The target is a cupin from Corynebacterium.

Target sequence: MADWTYIDGLADAHPGIEKTNYEIPRTDIKQAKPEVDLRGVTDGARVIRLAFRDGDVMPDHHAAAPILIMGQTGTVDISVEGADAPVTVTPGTGLHIGAKITHSLTALESATVTLLVLD

Starting binder sequence: SEEELTEEEKELVKYFSNVFIEKYLFDGLDDLSPEKQVEIMFEKIKEYVGGDEKKALKILKEVLKRLQ

This is the structural model for those sequences.
């Protein structure tokens, strides 16, 4: 590793406001979705904070690369294609999902997760 | 210099980085070719800045650096 990167703010809650800058339209963001916030890029990973209000949903989707979702605060259920039941993610737990595997995330309370895109 | 970002431009770079990460991961942008990804990012930025291609390219360049 040629250098190092400090990454902070991973547990920061949803700000409670639908936009991060009132002067910039957020027309691509649907109501009731979590905040998506790129916190850093490192060798082999992009590090994203997903911050959910109680009941926020990231609907069914997939990533082209494998991902690792780690709980930071609160509780999130993750529904994964081919799994019999949702996987509950809380602080201190994580879920790896392979490339192209459809999944969704539902917050059971105000919650934050760290999303690593392993590419 | 012409490469220096205004405070407004810095905020736009942050905003679009997050919009494109969201689209990349959750709206299928990452399934497309790199060329198409860049095209979509550019067109979204250009629309926001009122068709100003020079400003859109400046912002896109910084967004791409941030995403890498």
């Amino acid at each position: 590793m040629a250098d190092w990167t400090y990454i902070d703010g991973l547990a920061d809650a949803h700000p409670g406001i639908e936009k991060t800058n009132y002067e910039i339209p957020r027309t691509d963001i649907k109501q009731a979705k979590p905040e998506v916030d790129l916190r850093g890029v490192t060798d082999g990973a992009r590090v994203i904070r997903l911050a959910f209000r109680d009941g926020d949903v990231m609907p069914d989707h997939h990533a082209a690369a494998p991902i690792l979702i780690m709980g930071q605060t609160g509780t999130v259920d993750i529904s994964v294609e081919g799994a019999d039941a949702p996987v509950t993610v809380t602080p201190g737990t994580g879920l790896h999902i392979g490339a192209k595997i459809t999944h969704s995330l539902t917050a059971l309370e105000s919650a934050t997760v760290t999303l690593l895109v392993l590419d | 210099s012409e490469e220096e970002l205004t405070e407004e431009e810095k905020e736009l770079v942050k905003y679009f980085s997050n919009v494109f990460i969201e689209k990349y991961l959750f709206d299928g942008l990452d399934d497309l070719s790199p060329e198409k990804q860049v095209e979509i990012m550019f067109e979204k930025i250009k629309e926001y800045v009122g068709g100003d291609e020079k400003k859109a390219l400046k912002i896109l360049k910084e967004v791409l650096k941030r995403l890498q």

All structures and binding effects here are computed rather than measured, and they may be mistaken.

Round 1 makes the substitutions L12S, D27S, Y48F and L67P in the binder. What they produce is much weaker predicted binding, with no reliable placement on the target. In the starting design, Leu12 and Tyr48 lie against target Ile24, the backbone of Leu67 hydrogen-bonds to target Arg46, and Asp27 has no lasting contact. Serine removes nonpolar surface and proline may distort helix 3, but neither can be singled out. The starting sequence remains the working design.

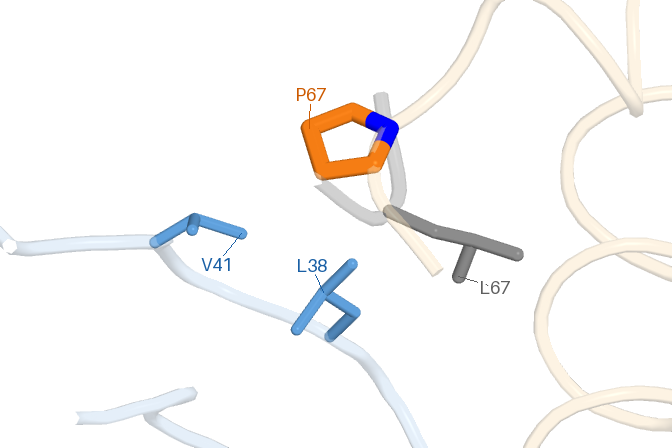
L67P is shown with target Leu38 and Val41, with the old side chain gray, the new one orange and target residues blue. In every panel, a dashed line is a polar contact in that particular model; some don't hold up in repeat predictions, and the text doesn't count them.

Round 2 tries Y24D and Y48L. Predicted binding is far worse than that of the working design, and the pose becomes uncertain. Binder Tyr24 only grazes target Arg46 and Asp119, while Tyr48 rests on target Ile24 and Pro25. Leucine may cover that patch less well than a flat ring, or the short aspartate may sit poorly near Asp119. Neither is kept.

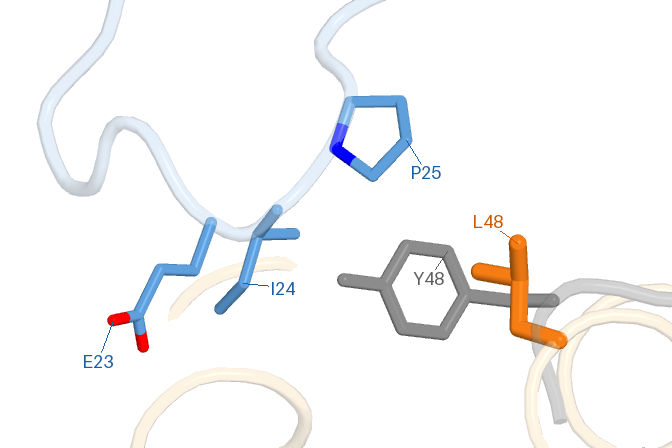
Y48L is overlaid on the earlier pose, with target Glu23, Ile24 and Pro25.

The short version for round 3, K23R with F26Q: worse binding is expected, and no dependable pose emerges. Binder Lys23 has no regular partner, but Phe26 nestles among target Val36, Leu50, Met58 and His61. A polar amide is plausibly a poor match for this mostly nonpolar surface. The working design stands.

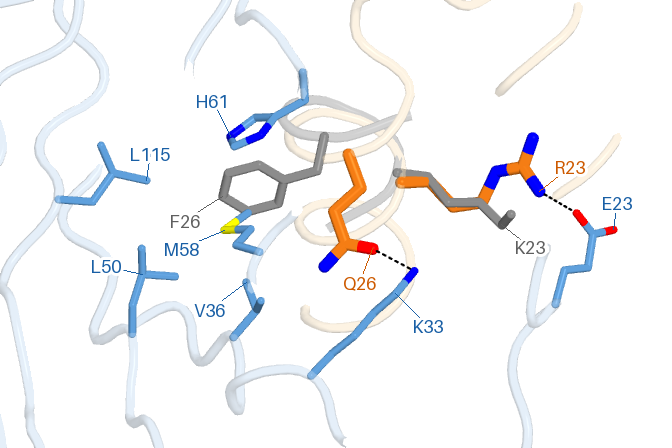
F26Q and K23R are shown with target residues including Val36, Leu50, Met58 and His61.

In round 4, the E22Q, Y24F and K44A form of the binder is predicted to grip the target less tightly, and its position is unresolved. Glu22 leans on target Val36, Tyr24 is marginal to the interface, and Lys44 in helix 2 has no steady contact. The contacts do not explain why these fairly mild changes cost binding, and all are dropped.

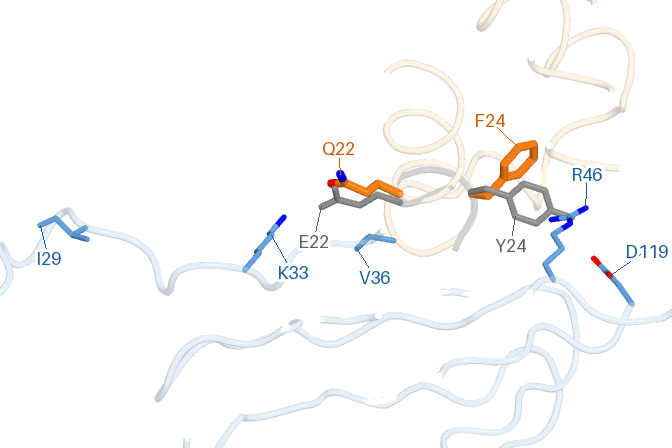
E22Q and Y24F are shown with target Lys33, Val36, Arg46 and Asp119.

Round 5 places Y15D and F26M in helix 1, and predicted affinity increases relative to the working design. Tyr15 lay against target Ile24 and Arg26, whereas Asp15 has no consistent partner. Met26 keeps the phenylalanine's contacts with target Met58 and His61 but gives up Val36 and Leu50. Lost contacts do not explain a gain, though a flexible methionine may let the helix settle more comfortably. Both substitutions enter the working design.

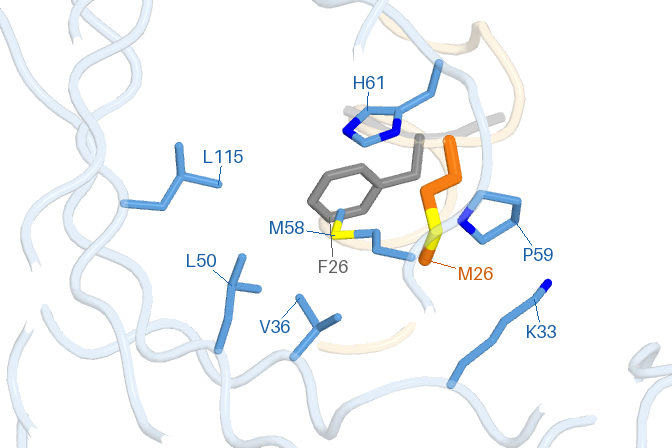
F26M is shown with target Val36, Leu50, Met58 and His61.

Round 6 combines E11Q, I21L, L25F and D31E, which, per the model, probably impair recognition of the target. Binder residue 11 stays peripheral, and Leu21 meets target Val36, Leu38 and Ile48 just as isoleucine did. Phe25 adds target Ile48 and His61 to the leucine's Met58 and Leu115, and Met26 gains Lys33 and Pro59. However, the binder shifts: Glu31 loses its light touch on the target, Tyr24 releases Asp119, and Asp30 leaves Ala64. The larger ring may gain packing by displacing its neighbours. The set is discarded.

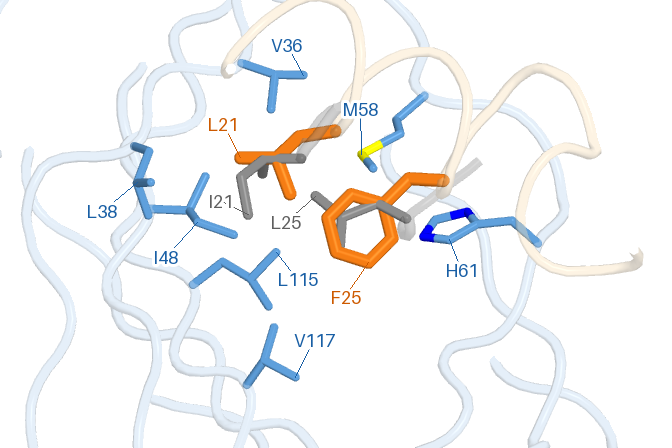
L25F and I21L are shown with target Val36, Leu38, Ile48, Met58, His61 and Leu115.

What L12A, E22Q, D30S and Q68V produce in round 7 is weaker predicted binding. Gln22 only brushes target Val36, where glutamate sat firmly. Ser30 preserves the hydrogen bond to the backbone of target Ala64 but loses Ala63, and residue 68 still skims target Val41. New contacts, from Ala12 to target Tyr22 and from Asp15 to target Lys19, apparently do not compensate. Nothing is carried forward.

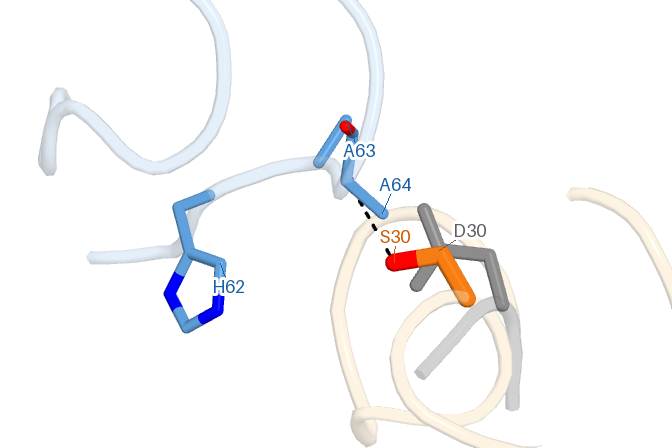
D30S is shown with target His62, Ala63 and Ala64.

Round 8 introduces F16L, D31H, K44R and R66I. Modelled binding is far poorer than that of the working design, with no trustworthy pose. Binder Phe16 and Lys44 have no steady target contact, Asp31 lightly touches target His62 and Ala64, and Arg66 grazes target Leu38 and Val41. Such faint contacts do not account for the loss, which might instead involve the binder's own fold. The working design is unchanged.

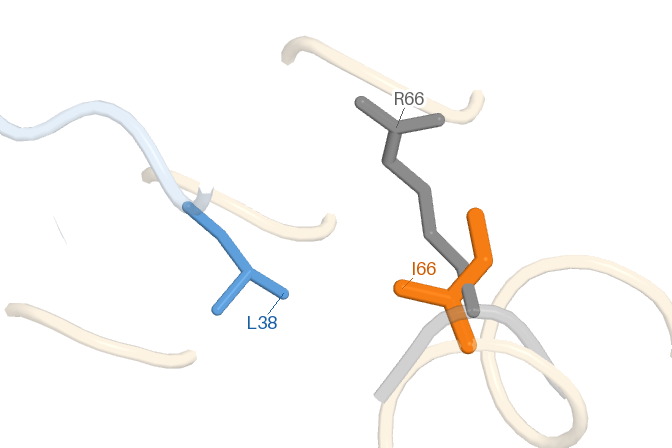
R66I is shown with target Leu38.

The short version for round 9, with E3A, Y24E and D30G: better binding is predicted. Ala3, like the glutamate before it, is off the interface. Glu24 trades the tyrosine's hydrogen bond to target Asp119 for a salt bridge with target Arg46, though its negative charge lies near Asp119. Gly30 surrenders most of the aspartate's hold on target Ala63 and Ala64, while neighbouring Asp31 settles against His62. Elsewhere, binder Glu22 pairs with target Arg26 and Leu12 meets target Tyr22, while Leu25 loses Leu115. The new charge pairs and a more flexible loop may both help. All three substitutions join the working design.

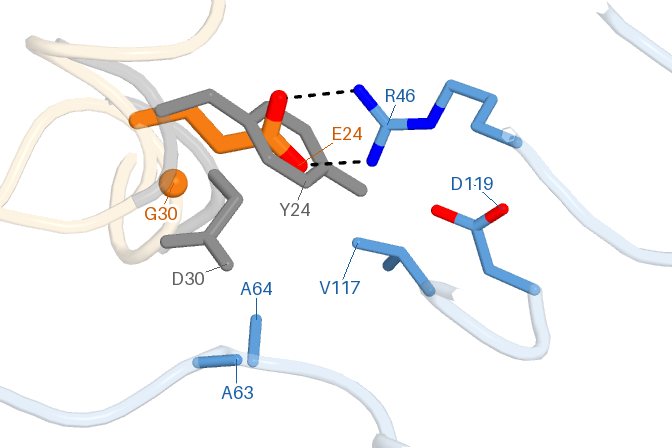
Y24E and D30G are shown with target Arg46, Ala63, Ala64 and Asp119.

In round 10, the I21F, E24D, L25I and R66E form is expected to grip the target much less tightly, and it finds no clear pose. Binder Ile21 fits among target Val36, Leu38 and Ile48, where a ring may be too bulky. Aspartate at 24 may fall short of target Arg46, and isoleucine changes the shape that Leu25 presents to target Met58. Residue 66 also reverses charge at the rim. These effects cannot be separated, and none of the changes is retained.

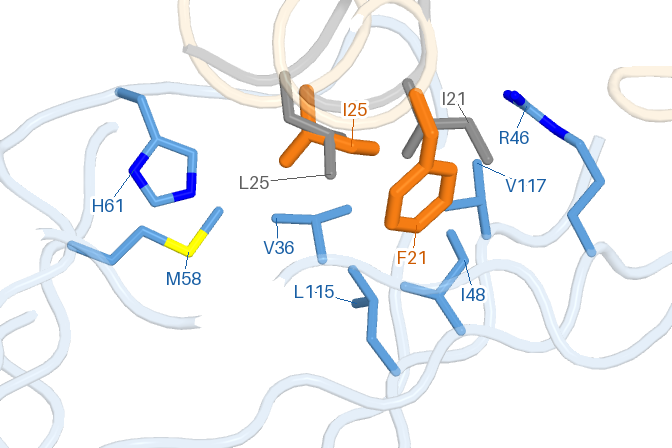
I21F and L25I are overlaid on the earlier pose, with target Val36, Ile48, Met58 and Leu115.

Round 11 brings K14R, S17A, K44I and E53A, and computed affinity rises relative to the working design. None of the new side chains holds a steady target contact, and binder Leu12 and Leu25 lose target Tyr22 and Met58, respectively. Lys14 had been close to the like charge of target Lys19, a proximity that Arg14 avoids. Relief of that repulsion may help, as may alanine's preference for helices at 17 and 53. All four are adopted. In this new working design, Asp15 forms a salt bridge with target Lys19, and Leu25 rests on target Leu115.

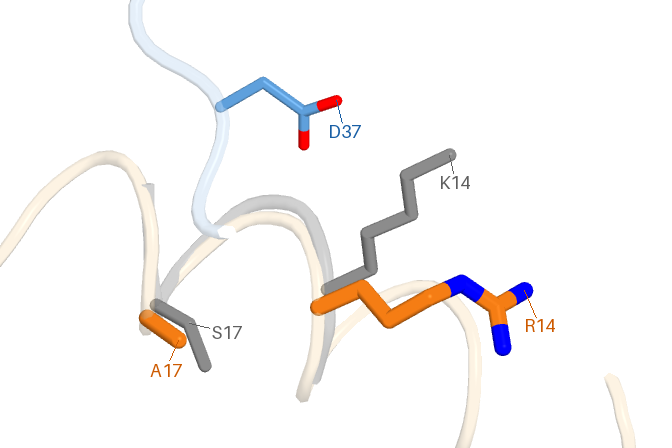
K14R and S17A are shown with target Asp37.

Round 12 pairs M26W with Q68V, which the model suggests greatly impairs recognition. Trp26 keeps target Lys33 and Met58 but exchanges His61 for Val36. Val68 remains barely in touch with target Val41. Binder Phe16 and Val19 gain target Ile24, and Tyr48 hydrogen-bonds to the backbone of target Tyr22, so added contacts again accompany a worse prediction. The rigid indole may fit less well than methionine, and the pair is set aside.

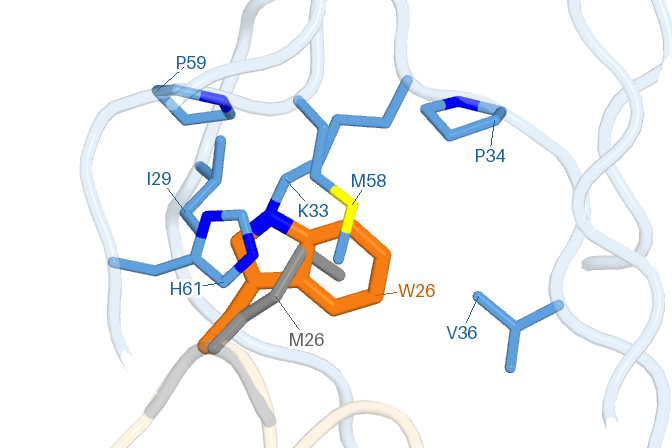
M26W is shown with target Lys33, Val36, Met58 and His61.

What D15E, M26L, Y48N and Q68Y yield in round 13 is a weaker predicted interaction. Glu15 lies against target Tyr22 instead of pairing with Lys19, and Asn48 only skims the Tyr22 ring that binder Tyr48 rested on. Leu26 retains methionine's partners, Tyr68 stays marginal, and Leu12 and Leu25 gain some packing. The lost salt bridge and aromatic contact are therefore the likelier causes. The working design stays.

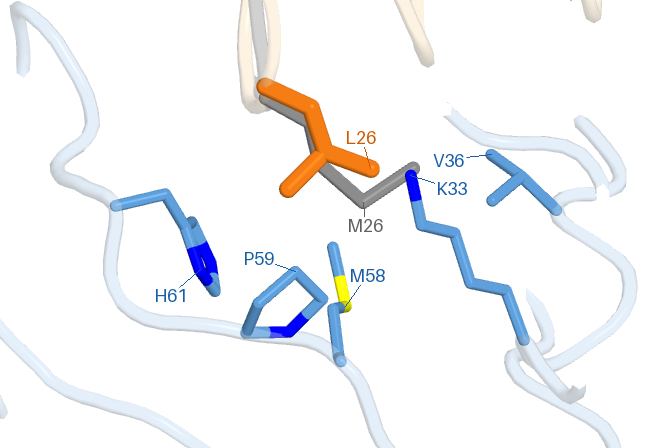
M26L is shown with target Lys33, Met58 and His61.

Round 14 tests E22Q and L25N. Predicted binding falls far below that of the working design, and the binder has no well-defined position. Its Leu25 touches target Leu115, a nonpolar partner that offers little to asparagine's amide. Glutamine at 22, where glutamate meets target Val36, also featured in the setbacks of rounds 4 and 7, though never alone. Both are rejected.

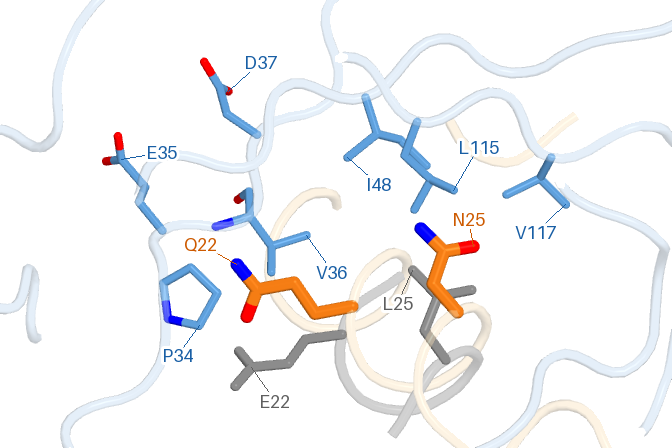
L25N and E22Q are overlaid on the earlier pose, with target Val36, Ile48, Leu115 and Val117.

The short version for round 15, E24M with G30K: much worse binding is predicted. Met24 cannot form the salt bridge to target Arg46 and finds no other partner. Lys30 reaches target His62, but binder Asp31 loses its hydrogen bond to that residue. As the pose moves, Ile21 leaves target Ile48 and Met26 leaves target His61, despite new packing by Leu25 and Ile44. Losing polar anchors may be what unseats the helix. Neither substitution is kept.

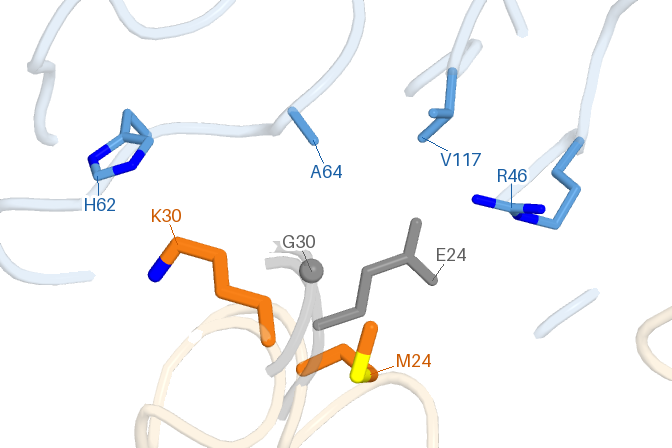
E24M and G30K are shown with target Arg46, His62, Ala64 and Val117.

In round 16, the I21Y, E22I, Y48L and R66E form is modelled as holding the target far less tightly, without a credible pose. Binder Ile21 and Glu22 both lie on target Val36, and Tyr48 lies on target Tyr22. A ring at 21 may crowd the site, as suspected in round 10. Yet R66E was present there too, and Y48L appeared in round 2, so the cause remains shared or unknown. The working design is retained.

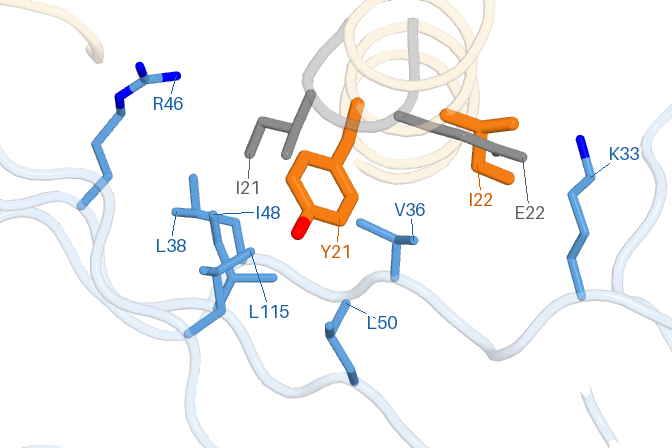
I21Y and E22I are overlaid on the earlier pose, with target Val36, Leu38 and Ile48.

Round 17 applies N18H, E22F and D31S; predicted affinity drops sharply relative to the working design, and the placement is uncertain. Binder Asn18 hydrogen-bonds to target Asp37 and the backbone of Leu38, a geometry that histidine may not reproduce. Asp31 hydrogen-bonds to target His62 and pairs with Lys100, and serine lacks the charge for that pairing. Phenylalanine also adds bulk beside target Val36. All three are left behind.

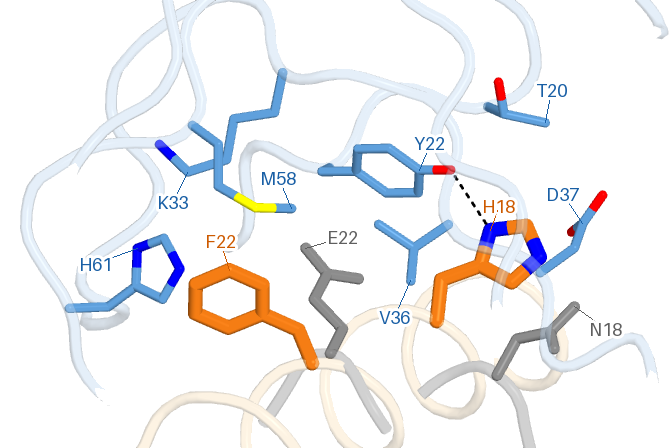
N18H and E22F are shown with target Tyr22, Lys33, Val36 and Asp37.

Round 18 makes D15Y, E24Q and M26F, which, by the model's estimate, severely impair recognition. Tyr15 and Phe26 are the starting residues, and they recover target Ile24 and the patch around target Val36 and Leu50, respectively. However, the salt bridge to target Lys19 disappears, Gln24 offers target Arg46 only a neutral hydrogen bond, and Ile21 loses target Val36. Aromatic packing seems not to make up for the charge pairs. The working design is unaltered.

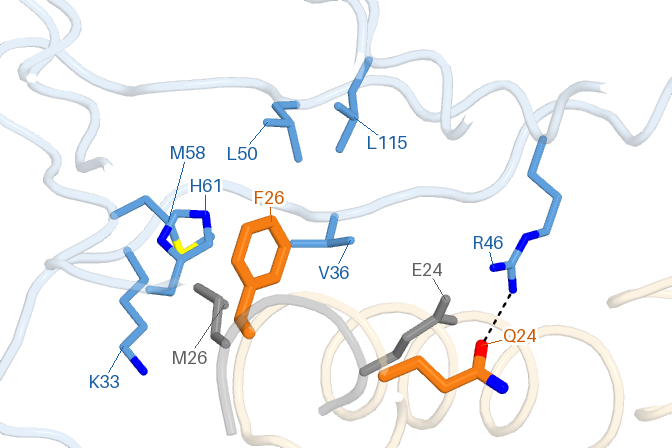
M26F and E24Q are shown with target Val36, Arg46, Leu50, Met58 and His61.

What I21L, E24T and Q68F give in round 19 is much weaker computed binding. Leu21 keeps target Ile48 but moves from Val36 to Leu38. The short, neutral Thr24 loses target Arg46 and merely brushes His62. Phe68 hardly touches the target, while binder Phe16 and Ile44 gain target Tyr22. The missing salt bridge is a plausible cause, consistent with rounds 15 and 18, and the set is not adopted.

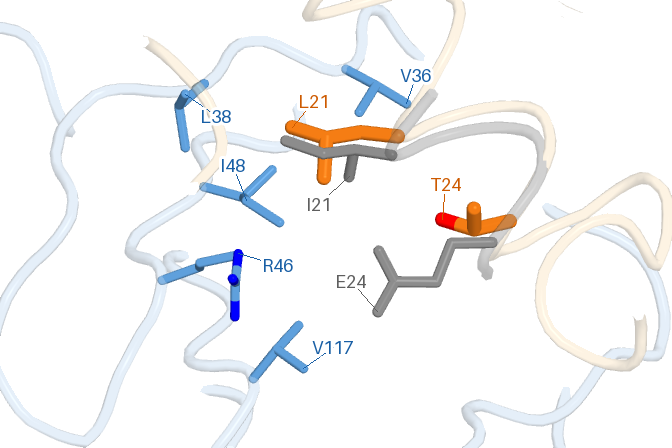
I21L and E24T are shown with target Val36, Leu38, Arg46 and Ile48.

The best design overall comes from round 11 and carries E3A, K14R, Y15D, S17A, Y24E, F26M, D30G, K44I and E53A. It is predicted to bind far better than the starting design, with a confidently modelled interface.

Final binder sequence: SEAELTEEEKELVRDFANVFIEKELMDGLGDLSPEKQVEIMFEIIKEYVGGDAKKALKILKEVLKRLQ

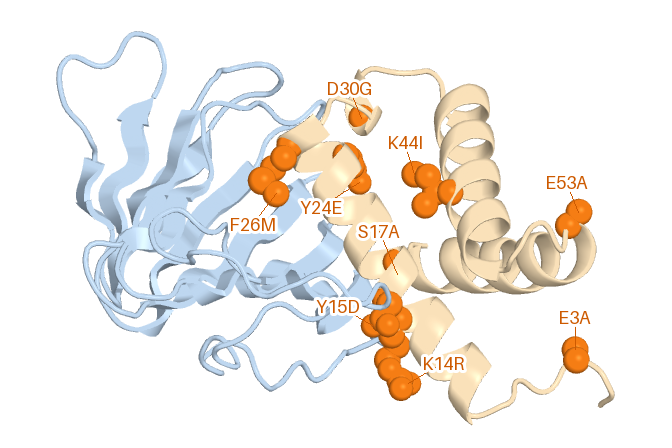
The final complex is shown with the target pale blue, the binder pale orange and the side chains that differ from the start as orange spheres.

For this target, the predictions favor a helix with moderately sized nonpolar side chains at its centre. Binder Ile21 covers target Val36 and Ile48, Leu25 meets Leu115, and the flexible Met26 lies against Lys33, Met58 and His61. Binder Glu22 also rests on target Val36, while Tyr48 from helix 2 supplies a ring against target Tyr22.

Around this centre, they favor well-placed polar partners. Binder Asn18 hydrogen-bonds to target Asp37 and the Leu38 backbone. Asp15 pairs with target Lys19, Glu24 with Arg46 despite nearby Asp119, and Asp31 with Lys100 while also bonding to His62. Side-chain length appears to matter along with charge, since variants that swap aspartate and glutamate at these positions all fare worse.

The predictions argue against aromatic rings at 21, 25 and 26, polar amides at 25 and 26, neutral replacements for Glu24, and replacing Tyr48. Every substitution was tested in combination, so these are tendencies rather than isolated effects. Across the rounds, extra packing is a poor guide to predicted binding when it comes at the expense of the polar anchors.